User: The surface this binder covers takes in exposed strands, neighbouring loops and helical patches of a type II toxin-antitoxin system PemK/MazF family toxin from Acinetobacter.

Target sequence: MSEWKAEAGDAFFCQAGPKEHLFVVLFDPDTYPNEGYGKRLCIVSVNFTSVTIEKKIDPACIIEAGEHPFIQHQSFVLYERIQIMDHQHVCNCVNTGVYRPATKVSVELLDRIICGIQDSSFTPRKFKKLLK

Starting binder, 65 residues: MEDDEDFFEENFSRNLARELYFMRKNGASPEKIRLVVEDFVKTVGEEGFRRALELLAEEEIDFDI

Structure prediction before any mutation:
């Protein structure tokens, strides 16, 4: 049985809203933010939310139903809530079952999500600078 | 000299505060909450946890957005 290691495209559920949200690791953990900062291995992640008439939609990365097994409605990426998380903490939570692992995001979808970081007007400026 | 590291640490604490808020609100078991907190303290640190509790307690964060 292989250990979940938070590689780029890995996904997990975490209770970060009224329901568990699907999070995606965007970069391999030795890519960002560890270039030159160096004390701690981190991951960068985003989550998704469904398109509804009530929500202001971020058009930078629109995901159609079925592009991932757990995205069953048209959705968009919540770049406003892009996160840096501690690599070891997330791995421990997934590997102990506290966070539930999900199917890896396809390379094509992951690329679109990553490109959206700079395209979105909702991505915090600090993250845009950090992740150039 | 480590402005980005302070930013990361604040991020870790804010993420935990948000997670704790919703786990409690959704009735997550005390055991699940304890496991998350214990691992956070072990991996990130007690100061980060204390900061998360400050964020959670001060109601300055609108987690319901």
């Amino acid at each position: 049985m292989s250990e979940w290691k938070a590689e780029a495209g890995d996904a997990f559920f975490c209770q970060a809203g009224p329901k568990e949200h699907l999070f995606v690791v965007l970069f391999d953990p030795d890519t960002y933010p560890n270039e030159g900062y160096g004390k701690r291995l981190c991951i960068v992640s985003v989550n998704f939310t469904s398109v509804t008439i009530e929500k202001k939609i971020d058009p930078a990365c629109i995901i159609e139903a079925g592009e991932h097994p757990f995205i069953q409605h048209q959705s968009f990426v919540l770049y406003e809530r892009i996160q840096i998380m501690d690599h070891q903490h997330v791995c421990n939570c997934v590997n102990t079952g506290v966070y539930r692992p999900a199917t890896k995001v396809s390379v094509e979808l992951l690329d679109r999500i990553i490109c959206g970081i700079q395209d979105s007007s909702f991505t915090p400026r600090k993250f845009k600078k950090l992740l150039k | 000299m480590e402005d980005d590291e302070d930013f990361f640490e604040e991020n870790f604490s804010r993420n935990l505060a948000r997670e704790l808020y919703f786990m409690r609100k959704n009735g997550a078991s005390p055991e699940k909450i304890r496991l998350v907190v214990e691992d956070f303290v072990k991996t990130v640190g007690e100061e980060g946890f204390r900061r998360a509790l400050e964020l959670l307690a001060e109601e300055e964060i609108d987690f319901d957005i």

How do they fit together?

Expert: The binder's first helix lies across the target's strand around Ile84, and its second faces target His89, Asn92 and Val98. All structures and binding effects here are computed, not measured. Each mutant is compared with the reference, the best binder so far.

User: Take binder mutations Glu5→Ala and Asn11→His. Glu5 has no steady partner, while Asn11 hydrogen-bonds to the backbone of target Ile84. Is predicted binding up, down or flat?

Expert: Flat. His11 keeps that bond and also reaches target Phe127, while Ala5 only grazes the surface. Histidine seems able to fill asparagine's polar role.

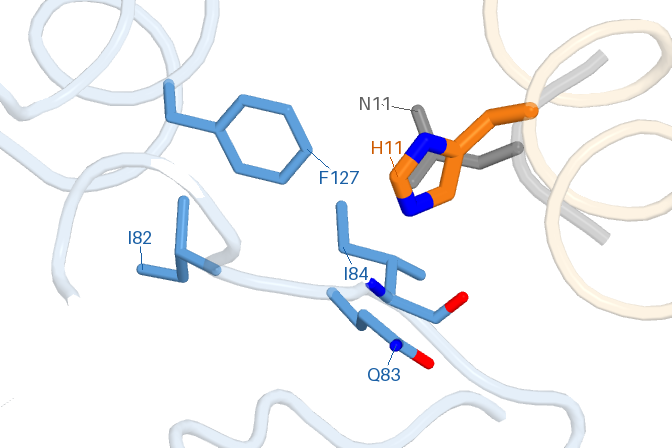
Asn11→His near target Ile84 and Phe127, with the old side chain gray, the new one orange and target residues blue. Throughout, dashed lines are the polar contacts of just the one model drawn; some don't hold up in repeat predictions, and the text doesn't count them.

User: Glu9 forms a salt bridge with target Arg40, and Phe12 rests against target Arg40, Cys42 and Ile84 through Asp86. Should I expect Glu9→Lys with Phe12→Leu to change binding?

Expert: No, it should stay about the same. Lys9 finds no partner, but Leu12 still covers target Ile84 through Asp86. The salt bridge looks dispensable, and leucine large enough.

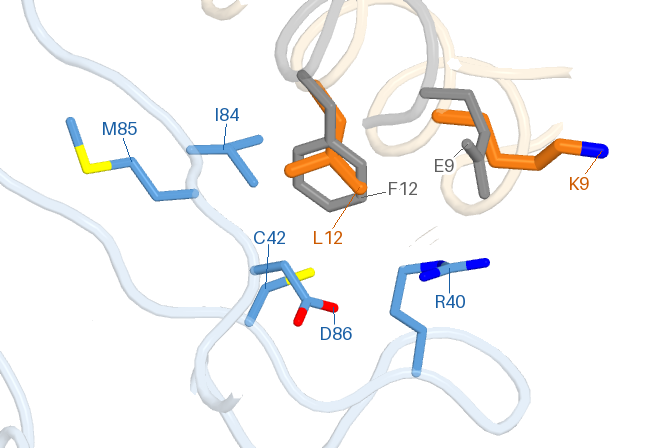
Phe12→Leu and Glu9→Lys with target Arg40, Ile84 and Met85.

User: Would Asp4→Met, Phe12→Val and Asn15→Val give me a better binder? Besides Phe12's strand contacts, Asp4 pairs with target Lys126, and Asn15 bonds to target Ile84's backbone.

Expert: No, a worse one is predicted. Met4 meets target Leu130, Val12 reaches only target Arg40 and Ile84, and Val15 touches target Gln83 and Met85 without a hydrogen bond. Reduced coverage and lost polar contacts could both contribute.

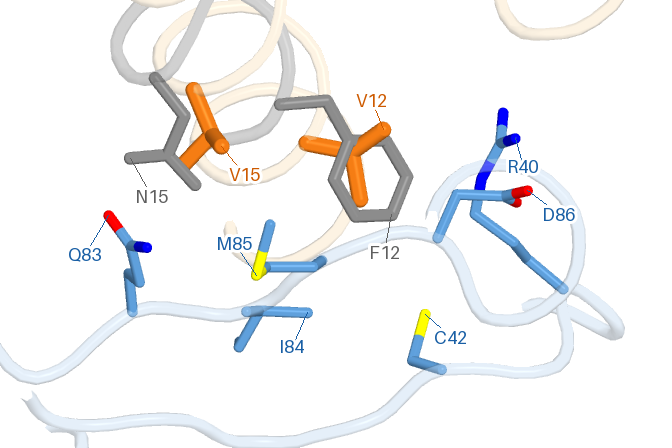
Phe12→Val and Asn15→Val with target Arg40, Gln83, Ile84 and Met85.

User: Asn11 bonds to target Ile84, Asn26 to the backbone of target Pro18, and Phe40 leans on target His89. True or false: Asn11→Thr, Asn26→Leu and Phe40→Lys weaken predicted binding.

Expert: True, greatly. No reliable binding arrangement emerges, so there are no new contacts to interpret and no single mutation to blame.

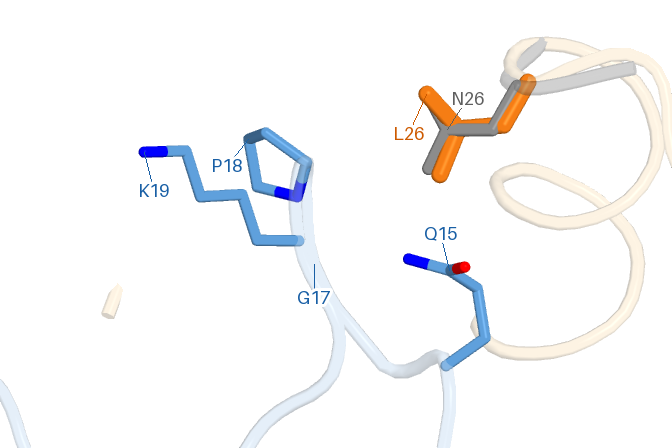
Asn26→Leu overlaid on the reference pose, near target Gln15 and Pro18.

User: Lys32 pairs with target Glu20 and touches target Val98, while Val44 contacts target Asp86. Which way does Lys32→Asn with Val44→Ala move predicted binding?

Expert: Sharply down. Asn32 only brushes target Val98, Ala44 skims target Arg40, and binder Phe40 loses target His89. The shorter side chains may leave the second helix poorly seated.

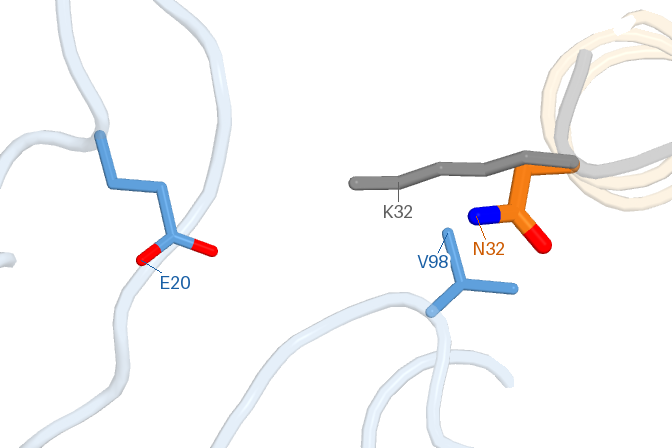
Lys32→Asn with target Glu20 and Val98.

User: Should Glu5→Asp with Asn11→Trp leave binding intact? They replace the unpartnered glutamate and the asparagine bonded to target Ile84.

Expert: Expect a change for the worse. Asp5 grazes the loop around target Tyr37, and Trp11 meets target Phe127 but loses the backbone bond. Histidine kept that bond, suggesting it matters more than added bulk.

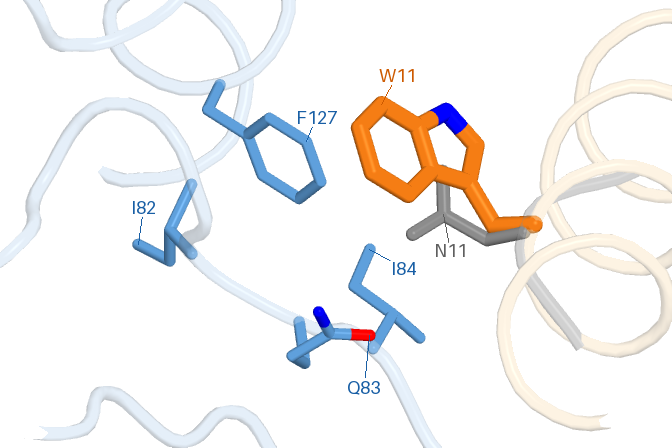
Asn11→Trp with target Ile84 and Phe127.

User: Is Glu5→Tyr, Thr43→Phe and Val44→Asp worth ordering? Glu5 is free, Val44 touches target Asp86, and Thr43 nestles against target Gln88 and His89, its backbone bonding to target Arg40.

Expert: No, it is predicted to bind worse. Tyr5 stays free, Phe43 retains only target Gln88, and Asp44 pairs with target Arg40. That salt bridge apparently cannot offset the lost fit.

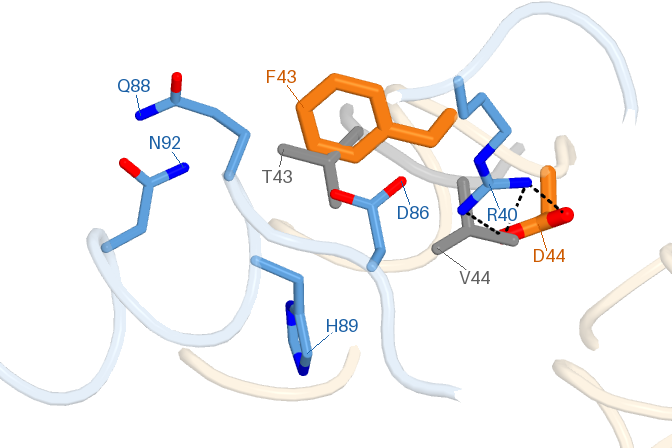
Thr43→Phe and Val44→Asp with target Arg40, Asp86, Gln88 and His89.

User: True or false: Asp4→Thr with Phe40→Ser, changing the partners of target Lys126 and His89, weakens modelled binding.

Expert: True, by a wide margin. Thr4 meets target Gly36 instead, Ser40 hardly reaches His89, and binder Thr43 loses target Gln88 and His89. The ring probably supports this whole patch, though the lost salt bridge may also count.

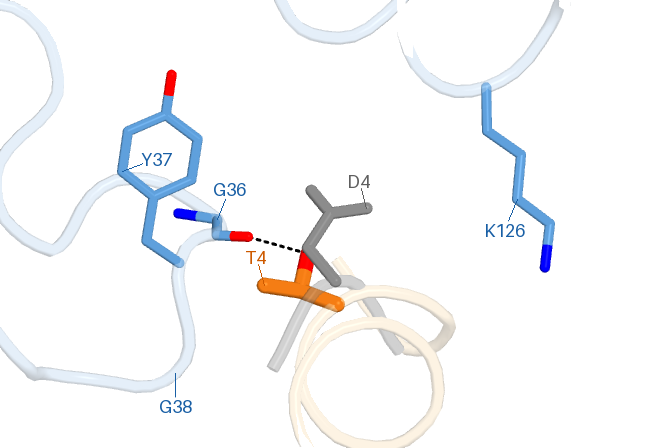
Asp4→Thr with target Gly36, Tyr37 and Lys126.

User: Phe8 sits among target Tyr37, Ile84 and Leu130. Asn11 bonds to target Ile84, and Thr43 adjoins target Gln88 and His89. Up, down or flat for Phe8→Ile, Asn11→Val and Thr43→Asp?

Expert: Down, in the prediction, and the binder shifts. Ile8 moves toward target Glu35 and Gly36, Val11 touches target Met85, and Asp43 pairs with target Arg40. Binder Phe12 leaves target Ile84 and Met85, so a poorer fit along the strand is plausible.

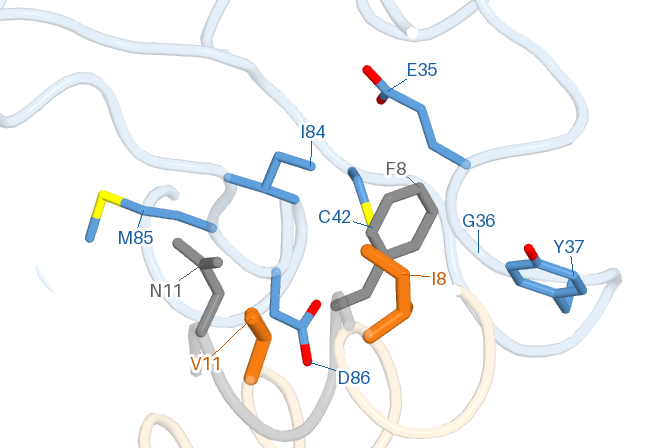
Phe8→Ile and Asn11→Val with target Tyr37, Ile84 and Met85.

User: Should I expect a change from Glu9→Asp, Phe12→Leu and Ile65→Val? Glu9 pairs with target Arg40, Phe12 covers the strand, and Ile65 skims target Arg81.

Expert: No, predicted binding holds. Asp9 engages target Tyr37 and Lys39, and Val65's backbone bonds to target Arg81. Leu12 again covers target Ile84 through Asp86, which seems sufficient.

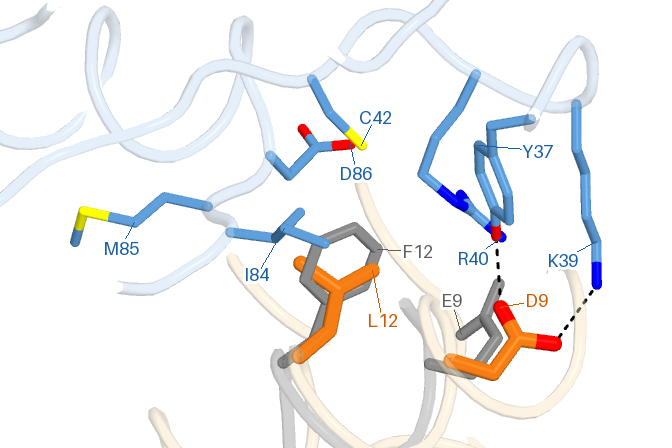
Phe12→Leu and Glu9→Asp with target Tyr37, Lys39, Arg40 and Ile84.

User: Would Glu2→Ala, Phe8→Leu and Val44→Asp improve things? Glu2 is unengaged, Phe8 touches target Tyr37, Ile84 and Leu130, and Val44 touches target Asp86.

Expert: No, binding is expected to weaken. Ala2 remains unengaged and Leu8 keeps only target Tyr37. Asp44 pairs with target Arg40 but sits near the negatively charged target Asp86. Lost hydrophobic contact and repulsion are both plausible costs.

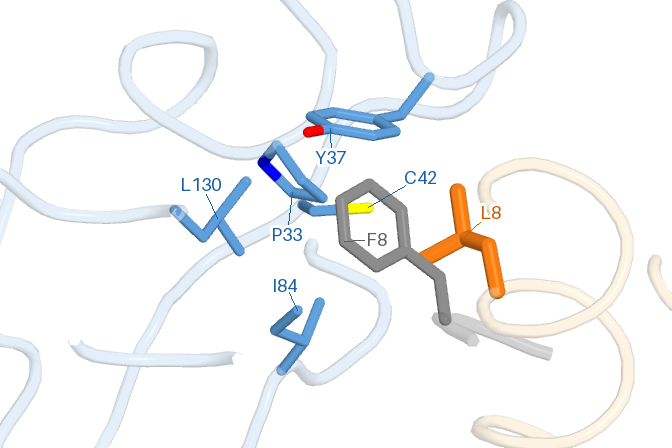
Phe8→Leu with target Tyr37, Ile84 and Leu130.

User: Arg18 bonds to target Ala16's backbone and lies near the positively charged target Arg81. Leu35 touches target Val98. True or false: Arg18→Met with Leu35→Ser weakens predicted binding.

Expert: True. Met18 touches Ala16 without bonding, and Ser35 scarcely reaches Val98. Those losses seem to outweigh any relief from repulsion.

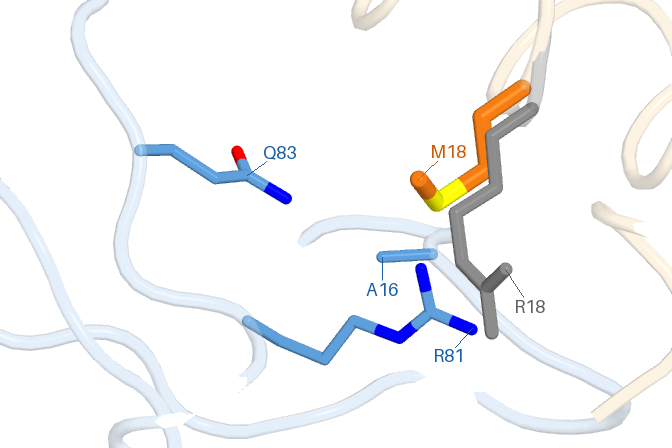
Arg18→Met with target Ala16 and Arg81.

User: Val36 only grazes target His89 and Val98, while Asp39 hydrogen-bonds to target His89 and Asn92. Where does predicted binding go with Val36→Leu and Asp39→Ser?

Expert: Up, and this mutant becomes the reference, with both mutations carried forward. Leu36 settles against Val98, and Ser39 keeps both hydrogen bonds. Longer hydrophobic reach could help, as could burying less charge, but the effects are not separated.

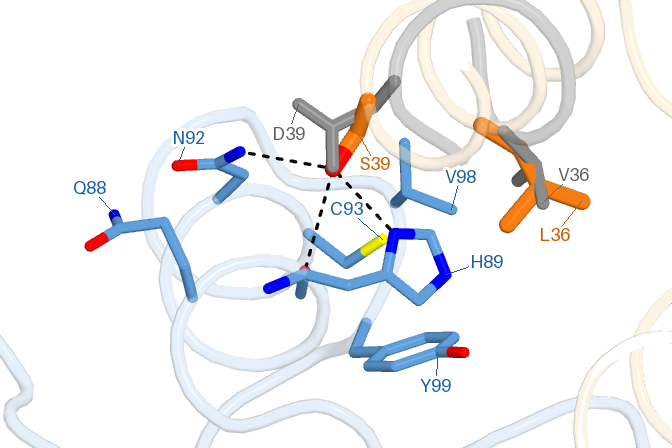
Asp39→Ser and Val36→Leu with target His89, Asn92 and Val98.

User: Glu9 now bonds to target Tyr37. Glu19 touches target Cys14 and bonds to target Tyr99, and Phe22 covers target Ala16 through Pro18. Should binding survive Glu9→Asp, Glu19→Lys and Phe22→Arg?

Expert: Expect it to become far worse, with no dependable pose. Asp9 was tolerated earlier, so suspicion falls on reversing Glu19's charge or replacing Phe22's flat, nonpolar ring.

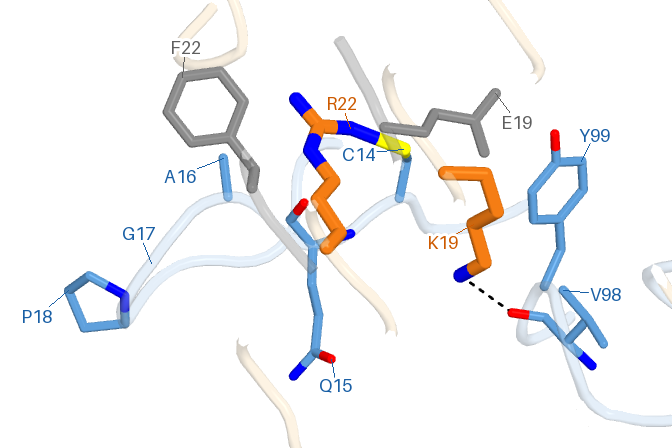
Phe22→Arg and Glu19→Lys with target Cys14, Ala16, Pro18 and Tyr99.

User: Would Phe7→Trp with Ile65→Tyr be a better order? Phe7 lies against target Lys126 and Phe127, and Ile65 has no steady contact now.

Expert: No, it is predicted to be about equivalent, so neither is kept. Trp7 retains the same partners and Tyr65 meets target Arg81. Either ring seems to suit position 7.

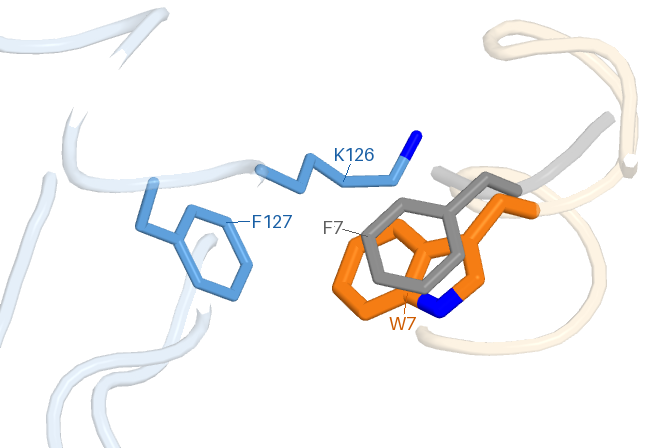
Phe7→Trp with target Lys126 and Phe127.

User: Glu19 bonds to target Tyr99, and Thr43 fits against target Gln88 and His89. True or false: Glu19→Tyr with Thr43→Leu gives weaker predicted binding.

Expert: True, much weaker. The complex is too uncertain to read contacts from. Larger side chains may crowd either site, but that is only an inference.

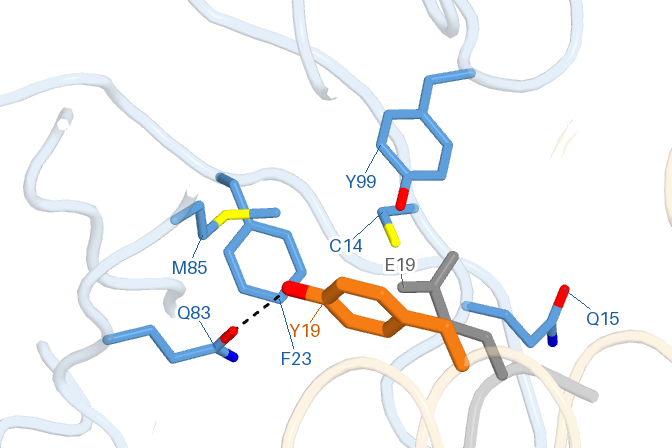
Glu19→Tyr with target Cys14, Met85 and Tyr99.

User: Glu2 is free, Phe7 touches target Lys126 and Phe127, and Ser39 bonds to target His89 and Asn92. Up, down or flat for Glu2→Lys, Phe7→Lys and Ser39→Tyr?

Expert: Far down in the prediction, with no trustworthy pose. Lys7 might repel target Lys126, and Tyr39 might not fit where aspartate and serine do.

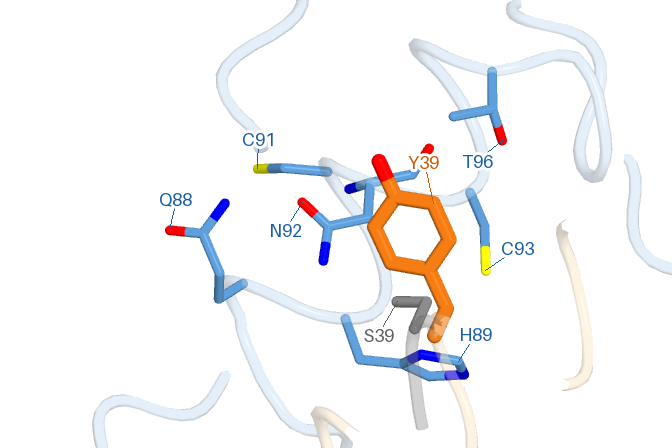
Ser39→Tyr overlaid on the reference pose, near target His89 and Asn92.

User: Glu5 now touches target Gly36 and Tyr37, and Phe40 rests on target His89. Should I expect Glu5→Arg with Phe40→Asp to alter binding?

Expert: Yes, expect a steep decline. Arg5 has no steady partner. Asp40 bonds to His89, but binder Thr43 loses target Gln88 and binder Val44 loses target Asp86. A hydrogen bond seemingly cannot replace the ring's support.

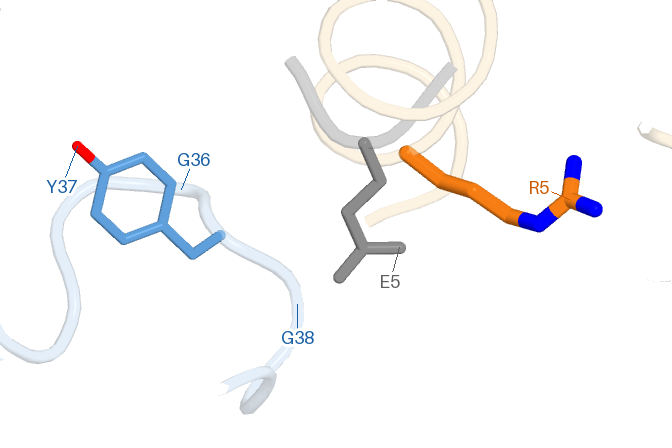
Glu5→Arg with target Gly36 and Tyr37.

User: Would Met1→Gly, Phe7→Trp and Met23→Tyr give a better binder? Met1 is free, Phe7 touches target Lys126 and Phe127, and Met23 touches target Gln15.

Expert: Yes, a better one is predicted, and it becomes the reference. Gly1 stays free and Trp7 keeps its partners. Tyr23 lies against target Cys14 and Gln15 and bonds to the backbones of target Gln15 and Val98. Those additions make it the likeliest contributor, though it is never tested alone.

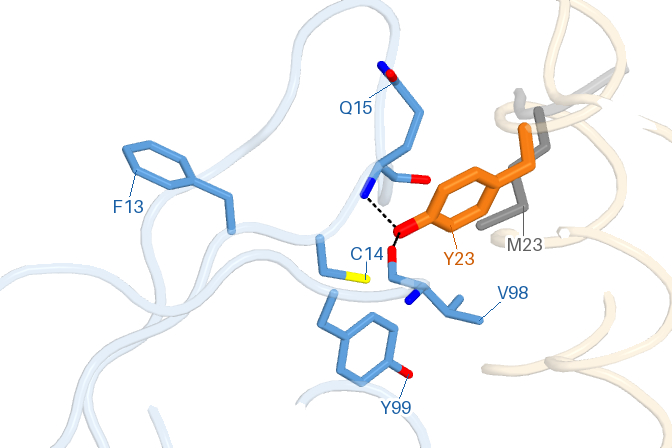
Met23→Tyr with target Cys14, Gln15 and Val98.

User: Which design comes out best, and what does this target want?

Expert: That last mutant, carrying Met1→Gly, Phe7→Trp, Met23→Tyr, Val36→Leu and Asp39→Ser. It has a confidently modelled interface and is predicted to bind better than the start.

Final sequence: GEDDEDWFEENFSRNLARELYFYRKNGASPEKIRLLVESFVKTVGEEGFRRALELLAEEEIDFDI

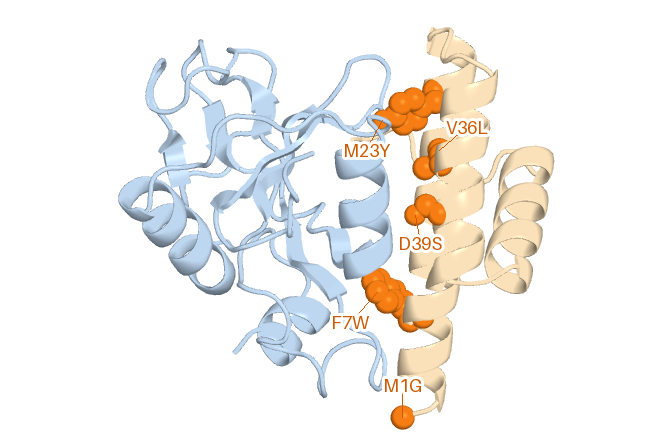
The whole final complex, with the target pale blue, the binder pale orange and side chains that differ from the start as orange spheres.

Because the mutations come in groups, advice on individual positions is inferred. On the binder's first helix, the predictions favor an aromatic ring at 7 beside target Phe127, Phe8 against target Tyr37 and Ile84, and phenylalanine or leucine at 12. They favor asparagine or histidine at 11 for bonding to the target's strand, along with Asn15, Glu19 facing target Tyr99, and Phe22 and Tyr23 over the loop around target Gln15.

On the second helix, they favor keeping Lys32 and placing leucine at 36 against target Val98, with a small hydrogen-bonding residue at 39. Phe40 belongs against target His89, followed by compact Thr43 and Val44.

Binder positions 9 and 65 look forgiving. The predictions discourage charged or small polar replacements for Phe40, bulky residues at 39 or 43, lysine at 7 or 19, and trading a close fit for a salt bridge to target Arg40.